Scientist: How does a nanobody grip a largely helical surface where leucines and isoleucines lie among charged and polar side chains? That is the problem on this PRD domain-containing protein from the Bacillus cereus group.

Target: MIQEKLVVLRDSNTIDESVYGYAQATISLLKNNNIIKEDDEADGFITHLAMATERQRKGEAVDPMDSLVAEQIELDPNAKQAKQQWAEIAELSPISFHENELNFLYLHIITLLSNR

Starting nanobody: EVQLVESGGGLVEAGGSLRLSCVASGLTSPDDVRAWFRQVPGQEREFVSHIIWNVGIIYYADSVKGRFTISRDNAKNAMYLQMNELKPDDTAVYYCAAIEHISYSMSSPEEYEFWGQGTQVTVSS

Co-folded model of the target and the binder:
């Protein structure tokens, strides 16, 4: 599922080798931190991460998240842990992320944490 | 296989209330998003509300905010839409929809992969 999807994205040149490697390292990190047990649990997050990383390399912007949704993220009981987990994931990244991406990344990580 | 089954539609007088239900099966993603849309024949599907299932984060269209409430029963895997202060303009087929992953535009029907059969809501004047 996610492993096949990543191969297709790389082979189609939708993402390059560095973004592919980043996605794989992130899967390993999430498993090592016991955020997920199986790769496919993070399918949505890893797909989003790979595409968001490619957008940064291309200089493509996304619209900011709706402020009412963003406020609910900030108040979520897993928000602090999601930001801490993101800090580790961001250190693996070949690029810096635009601020408009962050709430979507936090939301994905919050959903992984709440599913544990 | 993902399946969504709506129920609860009907005929109601203006100012009345209805409660719609959507029972889901086959959604396994931790970041699934579920939504209500509605459609009048000859028009595009209109966003009503969504919920990010596992975290309970909710958003409403301006046209229904304050009158409609989305809720969930996780044990039954059921989503509800409580519709109060109904107006003739609320007359439509209401659809339950889902996507397995959070997207940038969760109010856009093009993002939704799975759809129920729809349930008719008719509000008489």
């Amino acid at each position: 599922m996610i492993q096949e999807k990543l191969v297709v994205l790389r082979d189609s040149n939708t993402i390059d080798e560095s973004v592919y490697g980043y996605a794989q390292a992130t899967i390993s990190l999430l498993k090592n931190n016991n955020i997920i047990k199986e790769d496919d649990e993070a399918d949505g997050f890893i797909t989003h991460l790979a595409m968001a990383t490619e957008r940064q390399r291309k200089g493509e912007a996304v619209d900011p998240m709706d402020s009412l949704v963003a406020e609910q993220i900030e108040l979520d009981p897993n928000a602090k842990q999601a930001k801490q987990q993101w800090a580790e994931i961001a250190e693996l990244s070949p690029i810096s992320f635009h601020e408009n991406e962050l709430n979507f990344l936090y939301l994905h990580i919050i959903t992984l944490l709440s599913n544990r | 296989e993902v399946q969504l089954v709506e129920s609860g539609g009907g005929l109601v007088e203006a100012g009345g209330s209805l409660r719609l239900s959507c029972v889901a099966s086959g959604l396994t993603s931790p970041d699934d998003v579920r939504a209500w849309f509605r459609q009048v024949p000859g028009q595009e599907r209109e966003f009503v509300s969504h919920i990010i299932w596992n975290v309970g984060i909710i958003y409403y269209a301006d046209s229904v905010k304050g009158r409609f409430t989305i809720s969930r029963d996780n044990a039954k895997n059921a989503m509800y839409l409580q519709m109060n202060e109904l107006k003739p303009d609320d007359t439509a087929v209401y659809y339950c929809a889902a996507i397995e992953h959070i997207s940038y535009s969760m109010s856009s029907p093009e993002e939704y992969e799975f759809w129920g059969q729809g349930t008719q809501v008719t509000v008489s004047s």

Colleague: It has to cover the greasy patches without leaving polar groups stranded. Every structure and effect here is computed, and none is measured. Numbering runs sequentially along each chain, not by an antibody scheme. Substitutions are in the nanobody, and each mutant is compared with the reference, the best design so far.

Scientist: Does Ile57Leu with Tyr104Ser strengthen or weaken the complex?

Colleague: It greatly weakens the predicted complex, leaving no reliable pose. Ile57 in CDR2 rests on target Gln72 and Ile73. Tyr104 in CDR3 hydrogen-bonds to target His48, Arg55 and Glu101 and packs against Val62 and Phe104. Serine probably cannot span that site, though the pair doesn't separate the effects.

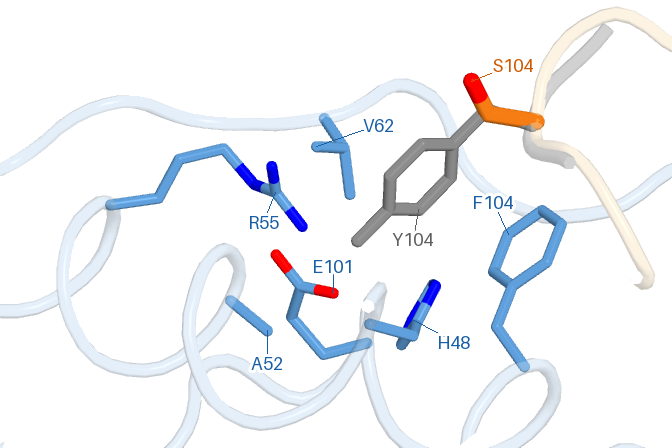
Tyr104Ser on the reference pose near target His48, Arg55 and Glu101, with the old side chain gray, the new orange and the target blue. In every panel, a dashed line is a polar contact in that particular model; only those that persist from model to model count as bonds in the text.

Scientist: I'm worried Val55Asn with Ile58His might wreck binding. Should I be?

Colleague: Yes, binding is predicted to worsen. In CDR2, Asn55 still touches target Ile110 but swaps valine's packing on Thr111 for a hydrogen bond. His58 keeps the backbone bond to target Gln72. The nanobody's Asp31 and His101 lose contacts, and either substitution could be responsible.

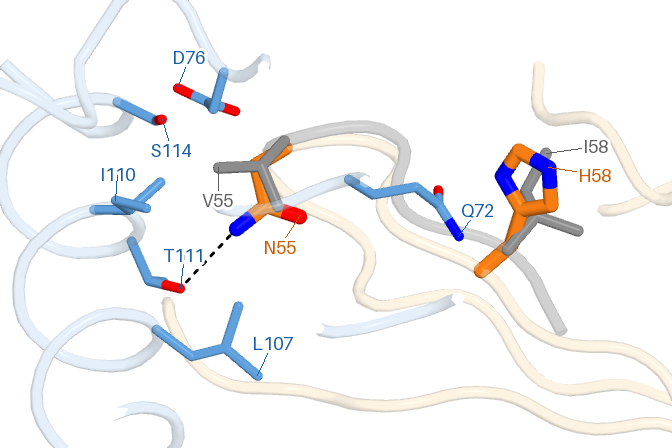
Val55Asn and Ile58His with target Gln72, Ile110 and Thr111.

Scientist: Could Asp31Lys cost the binder some grip?

Colleague: Yes, the modelled grip loosens sharply. In CDR1, lysine keeps aspartate's contact with target Thr111, adds Leu112 and hydrogen-bonds to the Glu41 backbone. But the nanobody's His101 leaves target Asp43 and Gly44, so the longer side chain may disturb CDR3's seating.

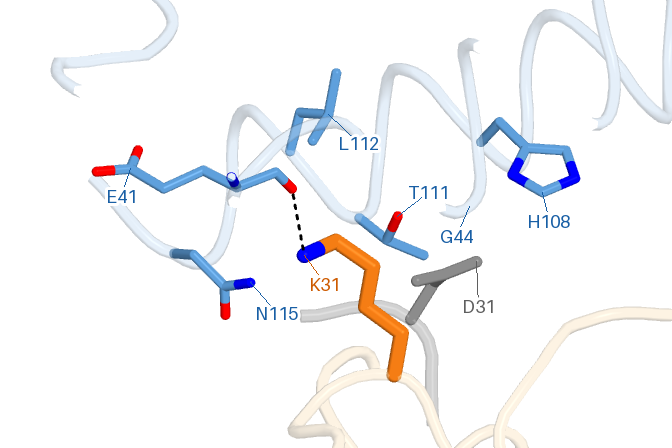
Asp31Lys with target Glu41, Thr111 and Leu112.

Scientist: Is Val55Met expected to keep, gain or lose binding?

Colleague: It is expected to lose a great deal, and no dependable pose emerges. Valine sits against target Ile110 and Thr111. Methionine is also hydrophobic but longer, which suggests the spot needs something compact.

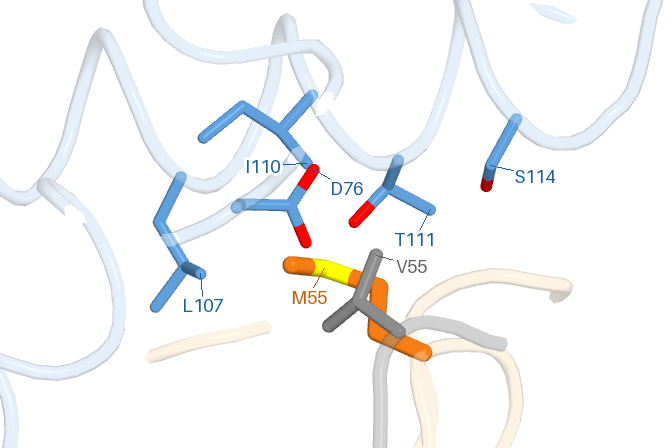
Val55Met with target Ile110 and Thr111.

Scientist: Is Asn54Tyr predicted to strengthen or weaken binding?

Colleague: Neither; predicted binding stays about the same, and so does the reference. Asn54 in CDR2 grazes target Ser114 and Asn115, and tyrosine only brushes Asn115. The ring apparently finds little to cover.

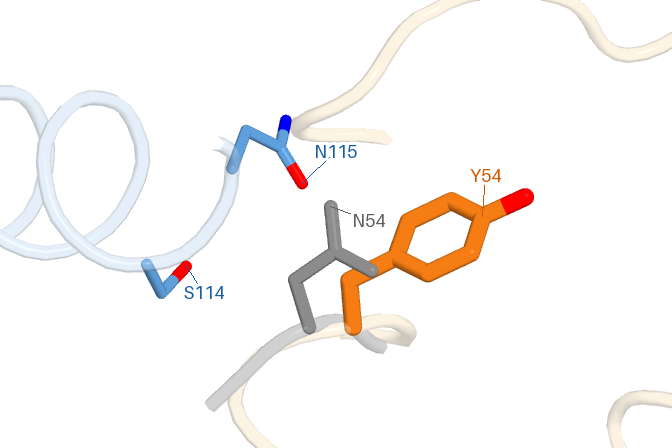
Asn54Tyr with target Ser114 and Asn115.

Scientist: Is Ile52Gly worth pursuing?

Colleague: No, it is predicted to bind far worse, without a trustworthy pose. Ile52 in CDR2 lies against target Leu107. Glycine probably leaves a gap in that hydrophobic contact and loosens the loop.

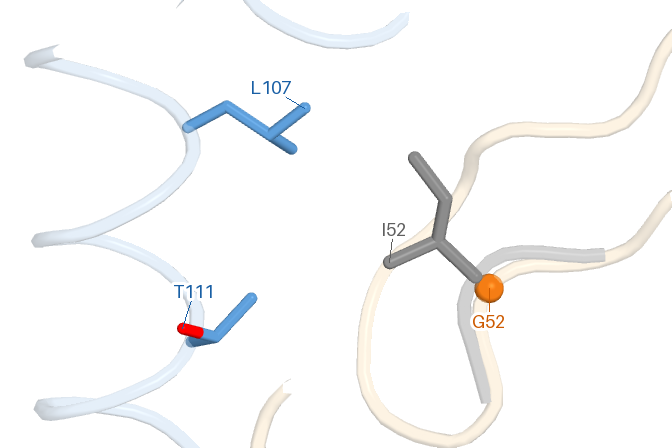
Ile52Gly on the reference pose, with target Leu107 and Thr111.

Scientist: Does Ile58Ser strengthen or weaken the complex?

Colleague: It weakens it in the model. The backbone bond to target Gln72 survives. As in the His58 mutant, the nanobody's Lys65 gains target Leu68 while its Asp31 and His101 lose their packing. This side chain may influence how the whole binder sits.

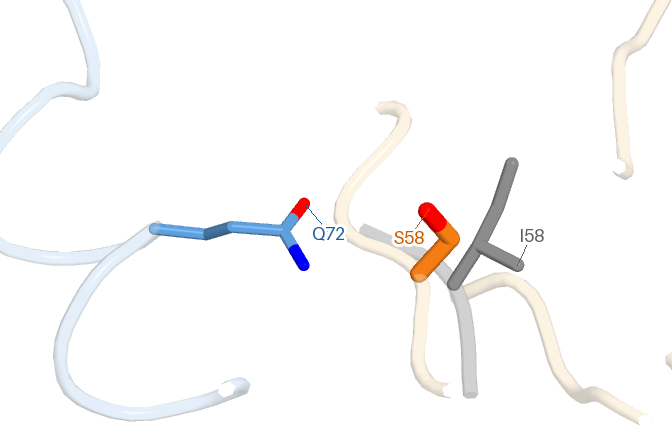
Ile58Ser with target Gln72.

Scientist: Should I worry about Tyr104Gly?

Colleague: Yes, predicted binding falls steeply, and no convincing pose remains. This isolates position 104: both the ring against target Val62 and Phe104 and the hydrogen bonds to His48, Arg55 and Glu101 are removed. Tyrosine looks like an anchor.

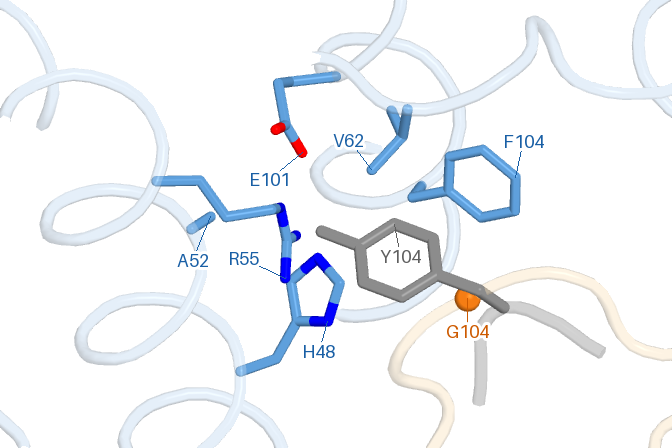
Tyr104Gly with target His48, Arg55, Val62, Glu101 and Phe104.

Scientist: Could His101Asp loosen the grip?

Colleague: Yes, drastically in the prediction, which settles on no clear pose. His101 in CDR3 lies on target Asp43 and Gly44. Aspartate removes the ring and would put one negative charge beside another; both may matter.

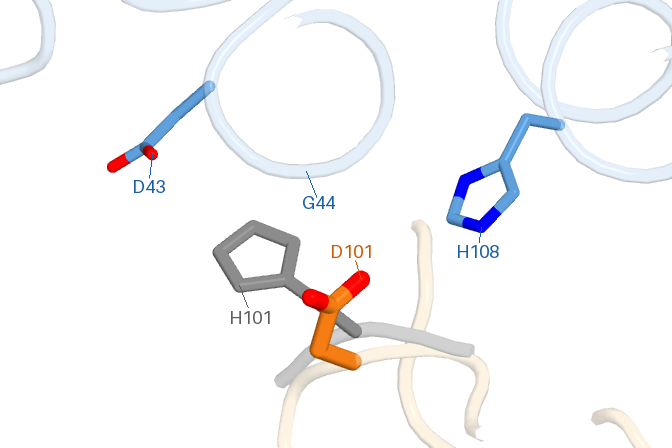
His101Asp with target Asp43, Gly44 and His108.

Scientist: Would Gly56Asn keep, gain or lose binding?

Colleague: It is predicted to gain, and becomes the reference. Both residues only skim target Gln72, but the nanobody's Asn54 gains a backbone hydrogen bond to target Ser114. The benefit may come through the shape of CDR2.

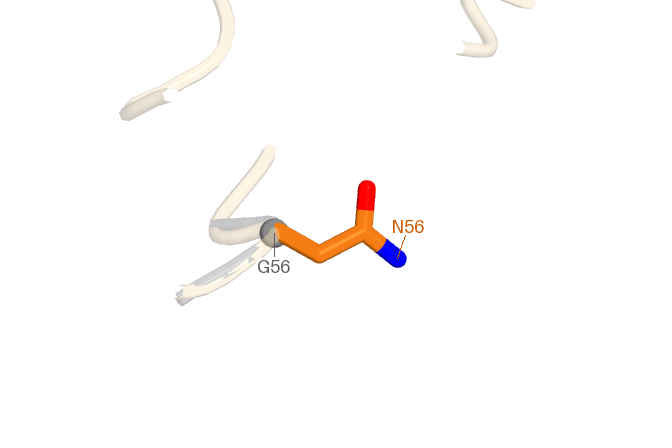
Gly56Asn, with no target residue near enough to draw.

Scientist: Is His50Val predicted to strengthen or weaken binding?

Colleague: To weaken it severely. His50 in CDR2 just brushes target Val69, and valine makes no lasting contact. Yet the nanobody's Asp31, Asn54 and His101 lose target Thr111, Ser114 and Asp43, respectively. I infer that histidine supports the binding loops.

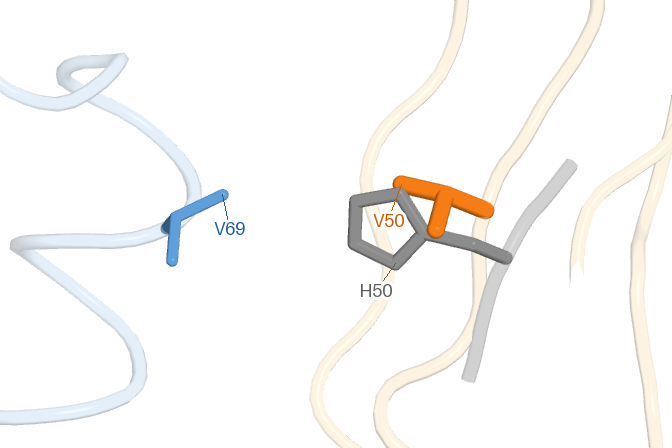
His50Val with target Val69.

Scientist: Is Ile102Leu worth pursuing?

Colleague: Not for binding, which is predicted to be about unchanged, so Ile102 stays. Either isomer in CDR3 covers target Leu107 and His108, although the bond from the nanobody's Asn54 to target Ser114 disappears with leucine.

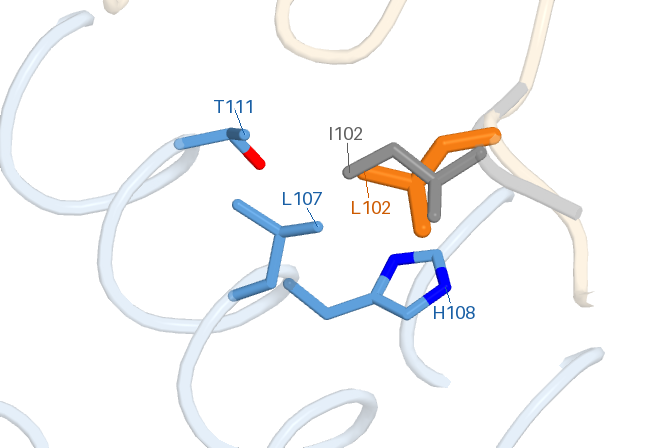
Ile102Leu with target Leu107, His108 and Thr111.

Scientist: Does Ile52Thr with Tyr104Trp strengthen or weaken the complex?

Colleague: It weakens the modelled complex. Threonine hardly reaches target Leu107. Tryptophan retains target Val62 and Phe104 but none of tyrosine's hydrogen bonds. A new backbone bond from the nanobody's Ile102 to target His108 apparently doesn't compensate, and either substitution may contribute.

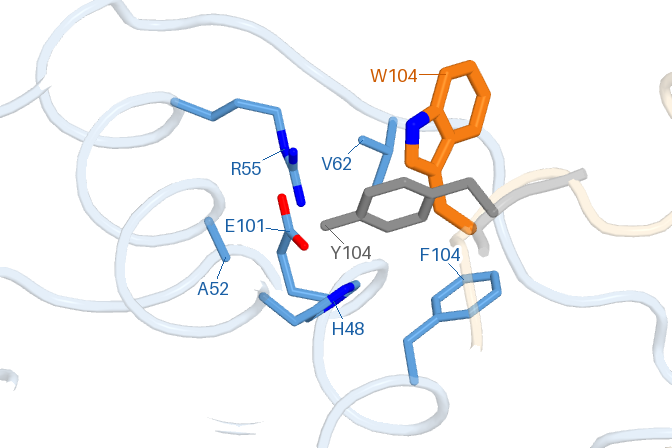
Tyr104Trp with target His48, Arg55, Val62 and Phe104.

Scientist: Should I fear for binding with Ile58Thr and Ser105Asn?

Colleague: No, they are predicted to enhance it, and both enter the reference. Thr58 keeps the backbone bond to target Gln72, while position 105 in CDR3 has no stable contact either way. Threonine is beta-branched like isoleucine, unlike serine or histidine, which might preserve the strand. Still, the contacts don't explain the gain, and neither substitution can be credited alone.

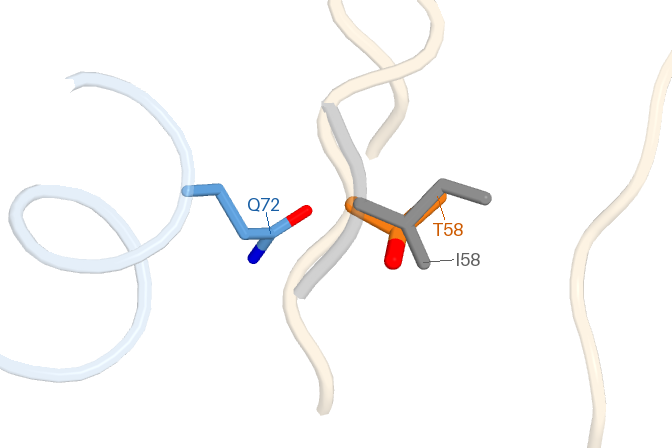
Ile58Thr with target Gln72.

Scientist: Could Glu100Lys cost some grip?

Colleague: No, the computed grip tightens, making this the reference. Neither residue at this CDR3 position touches the target steadily, so contacts offer no explanation. Reversing the charge might suit the acidic patch around target Asp43, where the neighboring His101 sits.

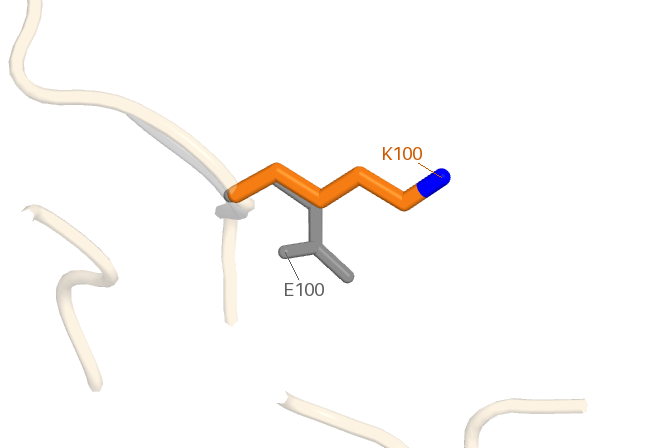
Glu100Lys, with no target residue near enough to draw.

Scientist: Is His101Asn expected to keep, gain or lose binding?

Colleague: It is expected to lose heavily. Asparagine keeps target Gly44 but lets go of Asp43, and the nanobody's Asn54 loses its bond to target Ser114. Since a neutral replacement also fares badly, charge repulsion is probably not the whole story at 101; the ring itself seems important.

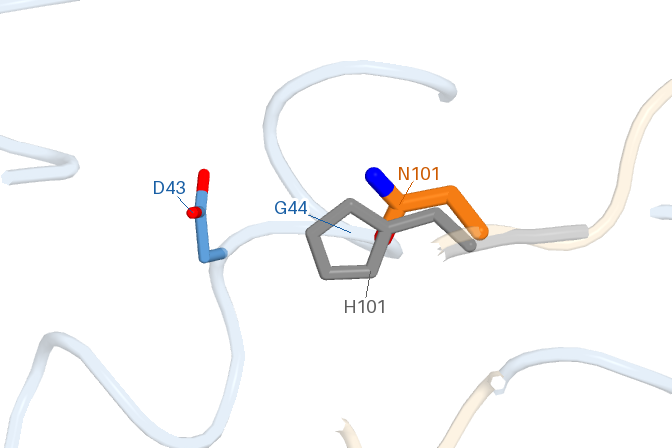
His101Asn with target Asp43 and Gly44.

Scientist: Which design comes out best overall?

Colleague: The one carrying Gly56Asn, Ile58Thr, Glu100Lys and Ser105Asn. It is predicted to bind far better than the start, with a confidently modelled interface.

Final nanobody: EVQLVESGGGLVEAGGSLRLSCVASGLTSPDDVRAWFRQVPGQEREFVSHIIWNVNITYYADSVKGRFTISRDNAKNAMYLQMNELKPDDTAVYYCAAIKHISYNMSSPEEYEFWGQGTQVTVSS

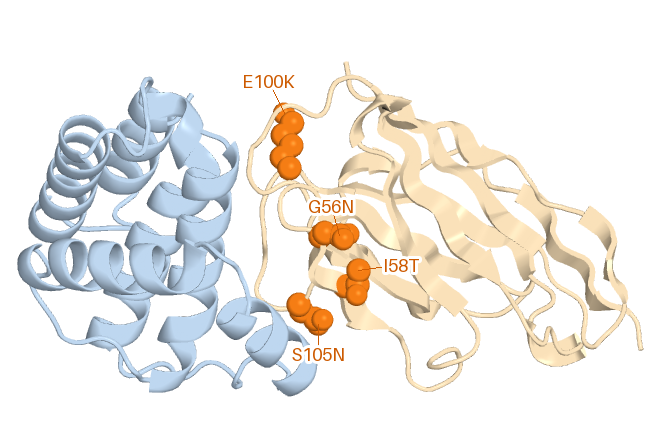
The final complex, with the target pale blue, the nanobody pale orange and the changed side chains as orange spheres.

Scientist: So what does this target want from a binder?

Colleague: The predictions favor Tyr104, offering both a ring and hydrogen bonding to the site around target His48, Arg55 and Glu101, and His101 against target Asp43 and Gly44. They favor aliphatic side chains along the hydrophobic stretch: Ile52 on target Leu107, compact Val55 on Ile110 and Thr111, and isoleucine or leucine at 102. The nanobody's Pro30, Asp31, Ile57 and Tyr59 complete the interface, along with backbone bonds from positions 54 and 58.

The predicted gains come from side chains with little direct contact: Asn56, Lys100, and Thr58 together with Asn105. Avoid stripping the side chain from 52 or 104, replacing the histidine at 101, or putting methionine at 55, lysine at 31, serine at 58 or valine at 50.